The target is endoribonuclease YbeY from Gammaproteobacteria.

Target sequence: MTELGVSVQRAGAGGGVPSTRLLKDWARAAWRAESRSADVVVRITGERESRRLNRDYRGKDRPTNVLSFASEPLPGIGDSHVGDLVICAPVVLREAAEQGKSPEAHWAHMVVHGMLHLQGHDHENDADAAAMEALETEILTGLGFPAPYADDETP

Starting minibinder sequence: MEYEDFLEQLYERAAKQLRRIQKKLKKVEASPNPDEEMIEILEEFIDKYKDKVDHYYYHFFLAQ

Folding the sequences together gives this model.
């Protein structure tokens, strides 16, 4: 089993950020192309940086929970880098509180969600959204978390 | 890692991937029986990566 290399960057996000071990475990659980060497950056940041990136690269002048910068490789053309996830800790914590979810469950969901996006999954239509949500649920429940979309489970 | 270093990495990786795709296109074009369908695919990805590289270049080098 080829292990995904995960580089965690911490950019002044403050408290409430999971351990590097947990972040790596969740990213690896969401890695689906196990036949090749791969690496990903998981960058944890605050609202100022998230807002800047979201504005400059997505045209939305507000912080957001997860931004993904996929490498989009062609078969046989590229290196091991899959992409970068930029996760805004204050937004994740606020969403967890607002949705009645444990912080750890919401963090895990954000990492899994972002990892699937980096691998080419999307939700452009209802069928793609259902398939991606089913995969997210499979991964998260396999990690011991409640299903993320069914009745917003309370931690 | 600082914000500017992160932006540099985004740019450098995109630029490197663009160079790889361009190199592959040249090899395919130079083969004895060039695969025209592969050429079209590679040209589409080159156009997409040129746009990405230009966007990342602007934000790393110019907008700061």
């Amino acid at each position: 089993m080829t292990e995904l290399g995960v580089s965690v960057q911490r950019a002044g996000a403050g408290g409430g950020v999971p351990s590097t071990r947990l972040l790596k475990d969740w990213a690896r659980a969401a890695w689906r192309a196990e036949s090749r060497s791969a690496d990903v950056v998981v960058r944890i940041t605050g609202e100022r940086e998230s807002r800047r990136l979201n504005r400059d690269y997505r045209g939305k002048d507000r912080p957001t929970n997860v931004l993904s910068f996929a490498s989009e490789p062609l078969p046989g053309i590229g290196d091991s880098h899959v992409g970068d996830l930029v996760i805004c800790a204050p937004v994740v914590l606020r969403e967890a509180a607002e949705q009645g979810k444990s912080p750890e469950a919401h963090w895990a969901h954000m990492v899994v969600h972002g990892m699937l996006h980096l691998q080419g999954h999307d939700h452009e239509n209802d069928a793609d959204a259902a398939a991606m949500e089913a995969l997210e649920t499979e991964i998260l429940t396999g990690l011991g978390f409640p299903a993320p979309y069914a009745d917003d489970e309370t931690p | 890692m600082e914000y500017e270093d992160f932006l540099e990495q985004l740019y450098e990786r995109a630029a490197k991937q663009l160079r790889r795709i361009q190199k592959k296109l040249k090899k395919v074009e130079a083969s004895p029986n060039p695969d025209e369908e592969m050429i079209e695919i590679l040209e589409e990805f080159i156009d997409k990566y040129k746009d990405k590289v230009d966007h990342y270049y602007y934000h790393f080098f110019l907008a700061q």

All structures and outcomes here are computed predictions, untested by experiment.

## F61->Y

F61->Y, in the binder's second helix, leaves predicted affinity about the same. Neither ring makes lasting contact with the target, so the added hydroxyl has no evident partner. The starting sequence remains the working design.

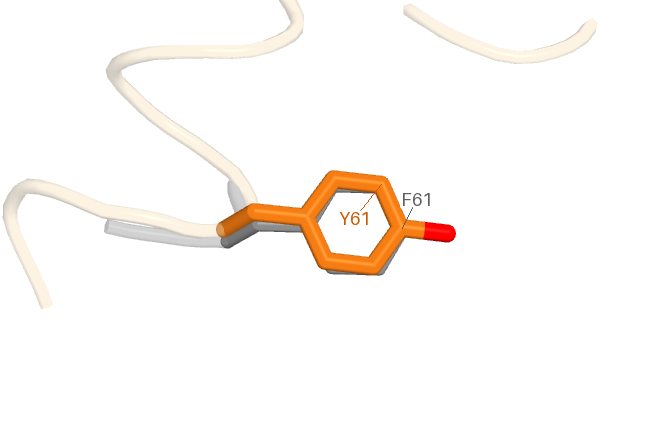
F61->Y, with the old side chain gray and the new one orange; target residues, blue in close-ups, are too distant to appear here. Only one of the repeated predictions is pictured each time, with dashes for its possible hydrogen bonds; the text counts only contacts that most of the models share.

## R20->K

R20->K, in the first helix, has little effect on predicted binding. Arginine rests against target G78 and forms a salt bridge with D79, whereas lysine leans on target I77 and hydrogen-bonds to the G78 backbone. One arrangement may compensate for the other. The working design keeps arginine.

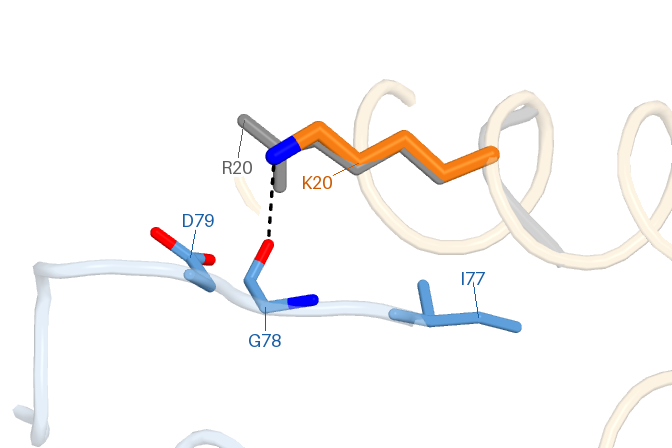
R20->K beside target I77, G78 and D79.

## L10->F

The first-helix mutant L10->F is predicted to bind worse. Phenylalanine keeps leucine's contact with target F69 and also reaches D84, but the binder shifts, and its M1 loses target Q9 and R43. The larger ring probably does not fit without disturbing the N-terminus, so leucine stays.

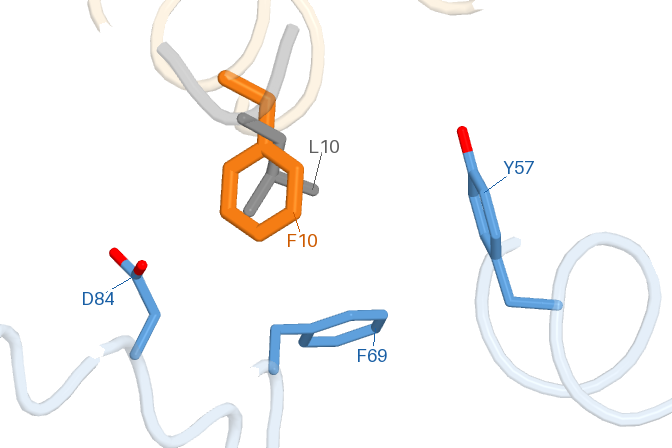
L10->F with target Y57, F69 and D84.

## Y56->Q

Y56->Q, in the second helix, is predicted to destabilize the complex. Both side chains touch target Y57, but a flexible amide likely covers that ring less well than another aromatic does. Binder Q17 also loses its hydrogen bond to the target's I77 backbone. Tyrosine is retained.

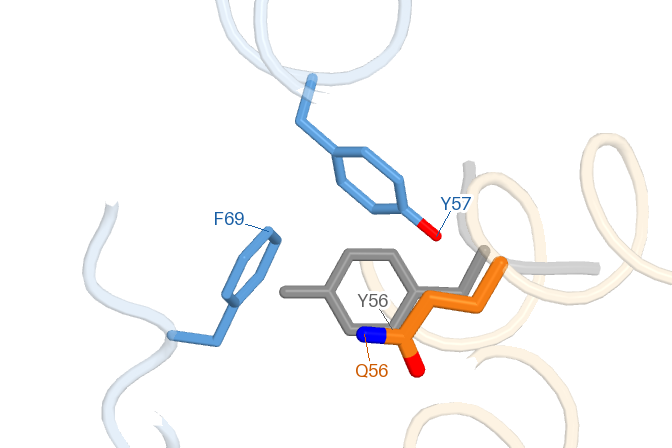
Y56->Q near target Y57 and F69.

## L42->G

Predicted affinity is essentially unchanged by L42->G in the second helix. Leucine only grazes target L74 and I77, and glycine has no persistent contact, so there seems to be little to lose. The mutation is not carried forward.

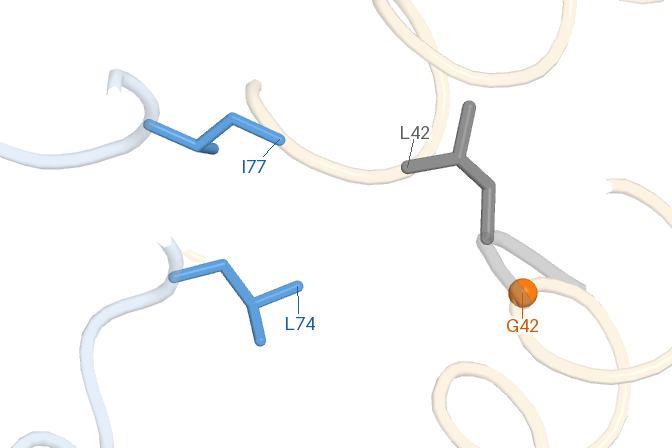
L42->G alongside target L74 and I77.

## K16->M

K16->M, in the first helix, brings neither a predicted gain nor a loss. Neither residue engages the target consistently, which may be why removing the charge matters so little. The working design is still the starting sequence.

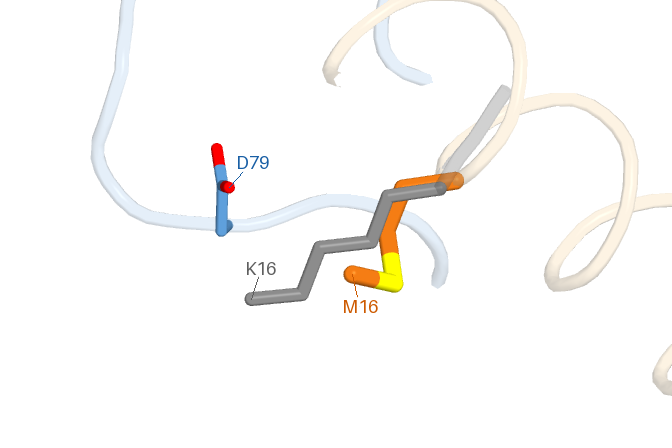
K16->M with target D79.

## F6->K

With F6->K in the first helix, predicted affinity is lower. Phenylalanine sits among target R43, L53, F69, D84 and V86. Lysine keeps most of these neighbours, adding a salt bridge to D84 and a backbone hydrogen bond with target E49, but it loses F69. The binder also moves, detaching its M1. The new polar bonds apparently cannot replace the ring's fit, and phenylalanine stays.

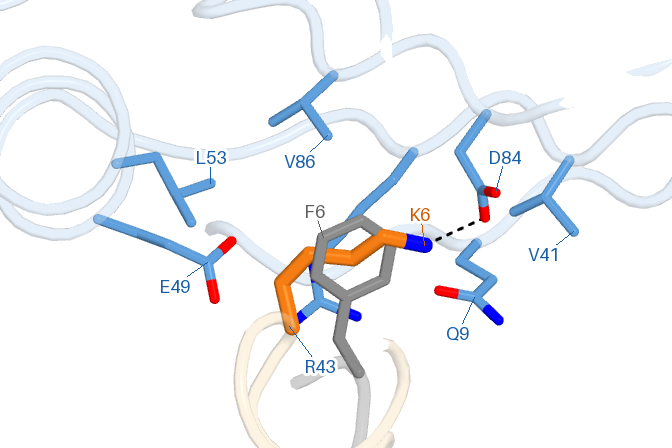
F6->K among target residues including R43, E49, L53, D84 and V86.

## Y49->L

Y49->L, in the second helix, is predicted to stabilize the complex. Tyrosine hydrogen-bonds to the backbone of target S71 and E72, while leucine makes nonpolar contact with L74 in the same loop. Binder Q17 leaves the target's I77 backbone to bond with S71 and the E72 backbone, and it too touches L74.

Leucine plausibly supplies hydrophobic packing while letting Q17 take over the polar role, which seems to outweigh binder R20 losing its packing against target G78 and D79. This mutant becomes the working design.

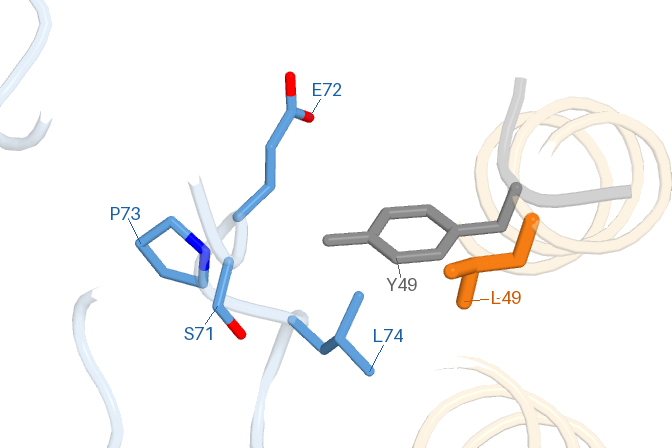
Y49->L beside target S71, E72, P73 and L74.

## M1->K

M1->K, at the binder's N-terminus, gives a large predicted loss. Methionine lies against target Q9 and makes a backbone hydrogen bond to R43, but lysine holds neither. Although binder E2 picks up a bond to R43, binder Q17 loses its bonds to target S71 and E72. Even a terminal residue may help seat the whole binder, and methionine is kept.

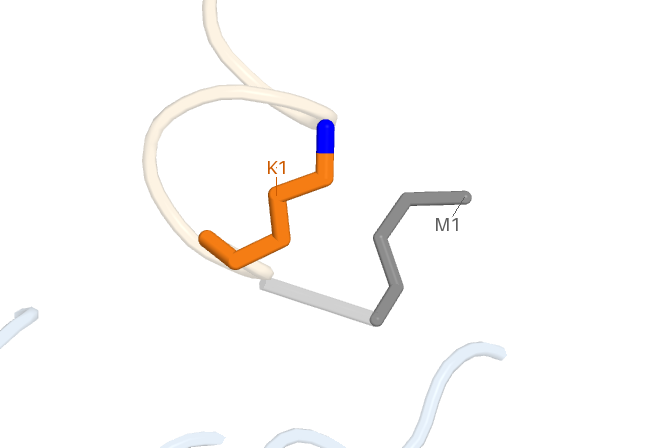
M1->K, with the old binder laid onto the new pose and no target residue near enough to draw.

## Y3->E

The mutant Y3->E, early in the first helix, is predicted to bind far worse. Tyrosine lies across E49, R52 and L53 of a target helix, whereas glutamate finds no stable partner, and binder M1 loses its hold too. Loss of the broad ring is a likely cause, perhaps compounded by repulsion from target E49. The mutation is dropped.

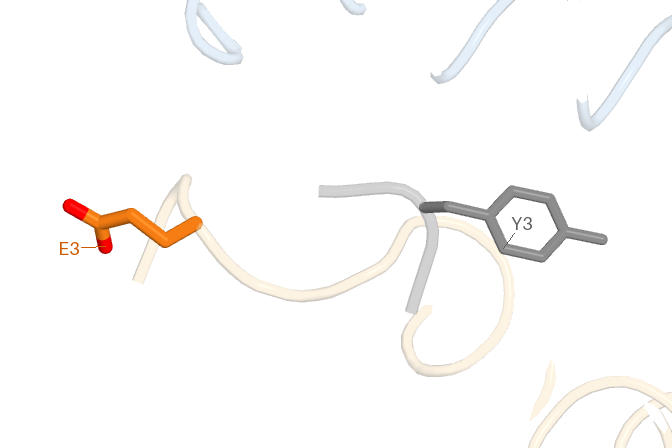
Y3->E, with the old binder overlaid on the new pose and no target residue within drawing distance.

## Y3->V

Y3->V, at the same position, lowers predicted affinity. Valine still touches target E49 but not R52 or L53, and binder F6 loses L53 as well. Hydrophobicity alone seems insufficient without the reach to span this helix surface. The working design keeps tyrosine.

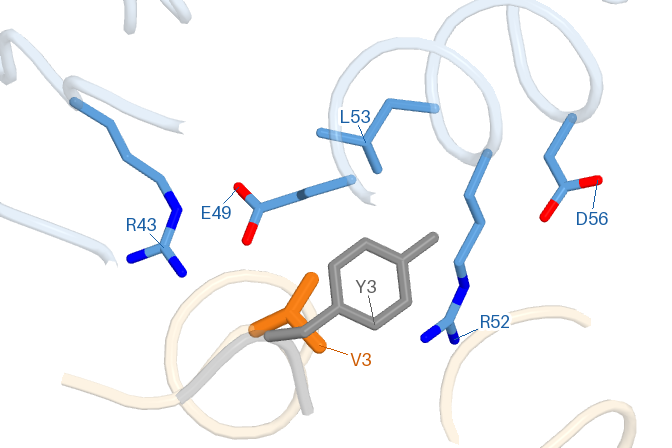
Y3->V with target R43, E49, R52, L53 and D56.

## M1->W

At the N-terminus, M1->W is predicted to destabilize the complex. Tryptophan preserves the contact with target Q9 but not the backbone hydrogen bond to R43, and binder Q17 loses its bond to target S71. Together with the lysine mutant, this suggests that a slender, uncharged side chain helps position the backbone. Methionine stays.

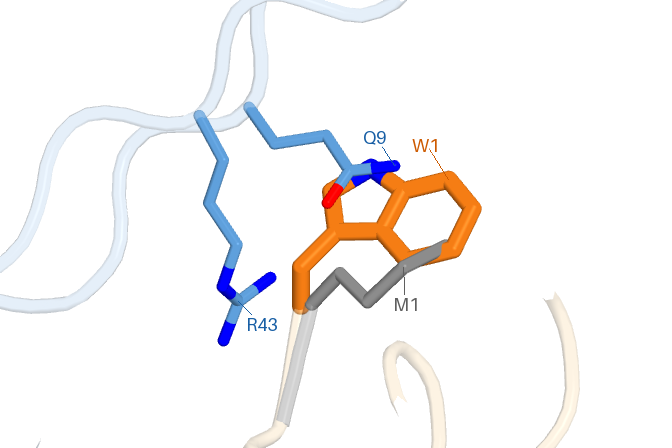
M1->W next to target Q9 and R43.

## F6->D

Predicted affinity falls sharply with F6->D in the first helix. The mutant cannot be placed reliably on the target, so its contacts are unknown. Aspartate would remove the ring from target L53, F69 and V86 and put a negative charge near target D84, and either could be costly. It is not adopted.

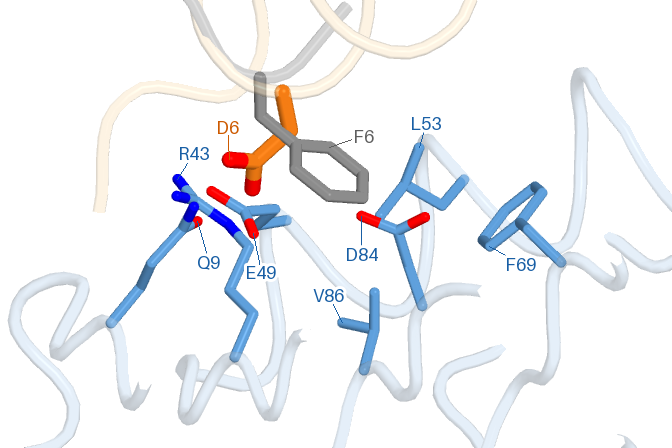
F6->D laid onto the earlier design's pose, with target residues including R43, L53, F69, D84 and V86.

## L10->A

L10->A, in the first helix, is a predicted loss. Alanine no longer reaches target F69, and the N-terminal contacts rearrange: binder M1 lets go, while binder Y3 moves from target E49 to Q9 and R10. Since phenylalanine also fares worse here, the site appears to prefer an intermediate size. Leucine is retained.

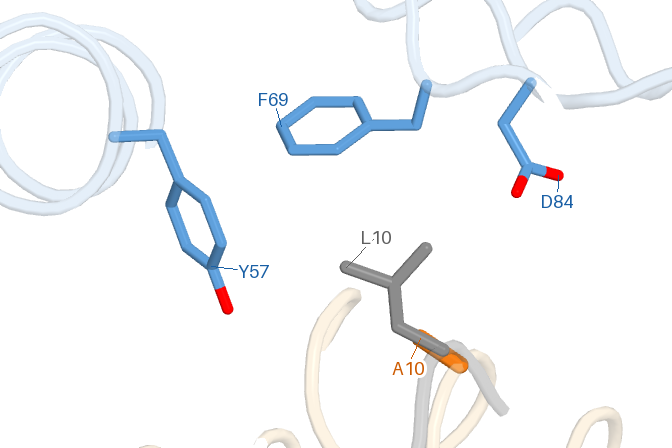
L10->A near target Y57, F69 and D84.

## F6->L

The first-helix mutant F6->L is predicted to bind much worse. Leucine still meets target R43, L53, F69 and V86 but misses D84. Meanwhile, binder M1 loses target Q9 and R43, and binder Y3 loses target R52. The flat ring's shape may therefore matter for seating its neighbours, which a similarly hydrophobic side chain does not guarantee. Phenylalanine remains.

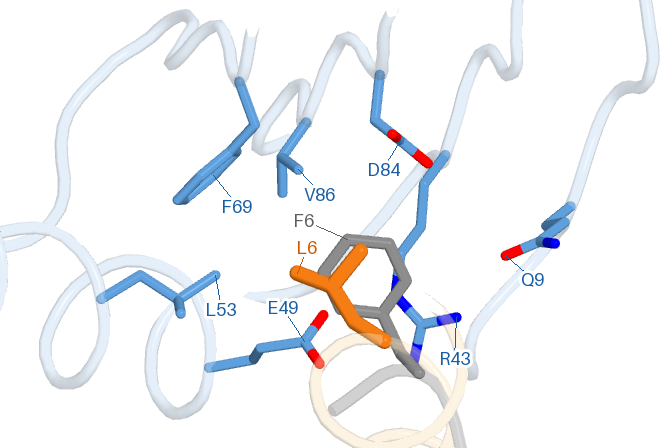
F6->L among target residues including R43, L53, F69, D84 and V86.

## H59->M

With H59->M, late in the second helix, predicted affinity is higher. Methionine gives up histidine's hydrogen bond to the target's D56 backbone, stays against D56 and Y57, and extends to F69. Binder Y56 also gains target F69, and binder L10 gains D84, although binder F6 and L7 lose target L53 and Y57, respectively. A flexible side chain may settle more easily here than histidine's ring. The mutation joins Y49->L in the working design.

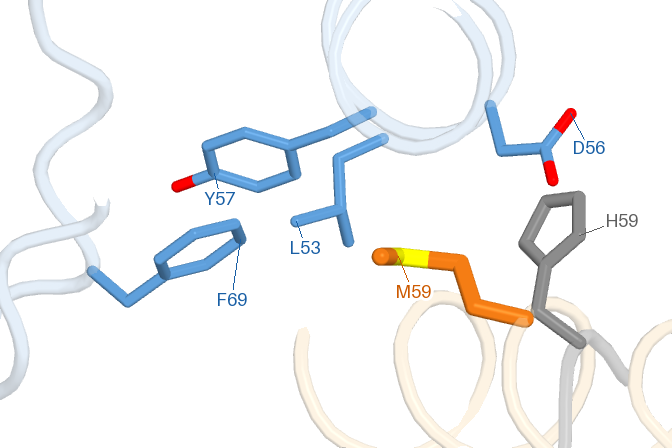
H59->M with target L53, D56, Y57 and F69.

## M59->Q

M59->Q, at that same position, is predicted to bind about as well as the working design. Glutamine touches target D56 and Y57 and restores the backbone hydrogen bond, but does not reach F69. Its partners are thus those of histidine, so these contacts alone do not explain why histidine fares worse. Flexibility, which glutamine shares with methionine, is one possibility. Methionine is kept.

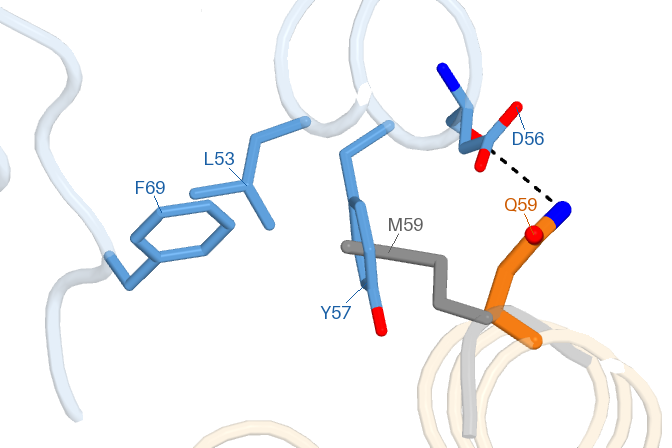
M59->Q with target L53, D56, Y57 and F69.

## What the predictions favor

The best design carries Y49->L/H59->M. It is predicted to bind far better than the starting design, and its interface is modelled with confidence.

Final sequence: MEYEDFLEQLYERAAKQLRRIQKKLKKVEASPNPDEEMIEILEEFIDKLKDKVDHYYYMFFLAQ

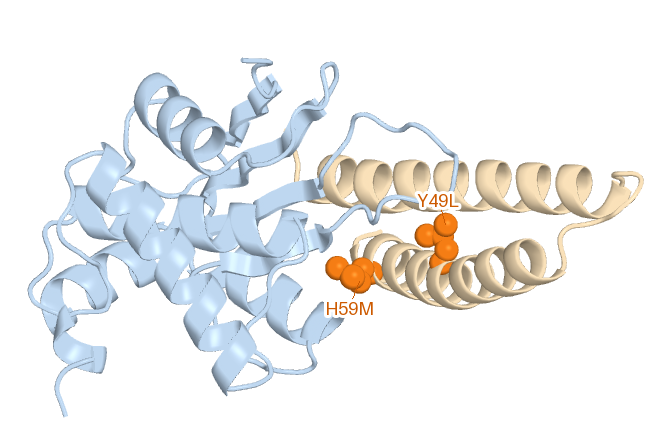
The final complex, with the target pale blue, the binder pale orange and the changed side chains, L49 and M59, as orange spheres.

The predictions favor a closely fitted N-terminal segment on the binder. Methionine at position 1 lies against target Q9, with a backbone bond to R43. A broad aromatic at position 3 covers target E49, R52 and L53. Phenylalanine at position 6 fits against target R43, D84 and V86, and a medium-sized leucine at position 10 meets target F69.

Along the target loop around L74, they favor leucine at binder position 49, with binder Q17 supplying the hydrogen bonds. Near target Y57 and F69, they favor tyrosine at binder position 56 and a flexible, neutral methionine or glutamine at 59.

Binder positions 16, 20, 42 and 61 tolerate the single substitution tried at each. The changes to avoid, according to these predictions, are charged side chains at 1, 3 or 6, smaller nonaromatic replacements for the rings at 3, 6 or 56, bulky aromatics at 1 or 10, and trimming position 10 to alanine.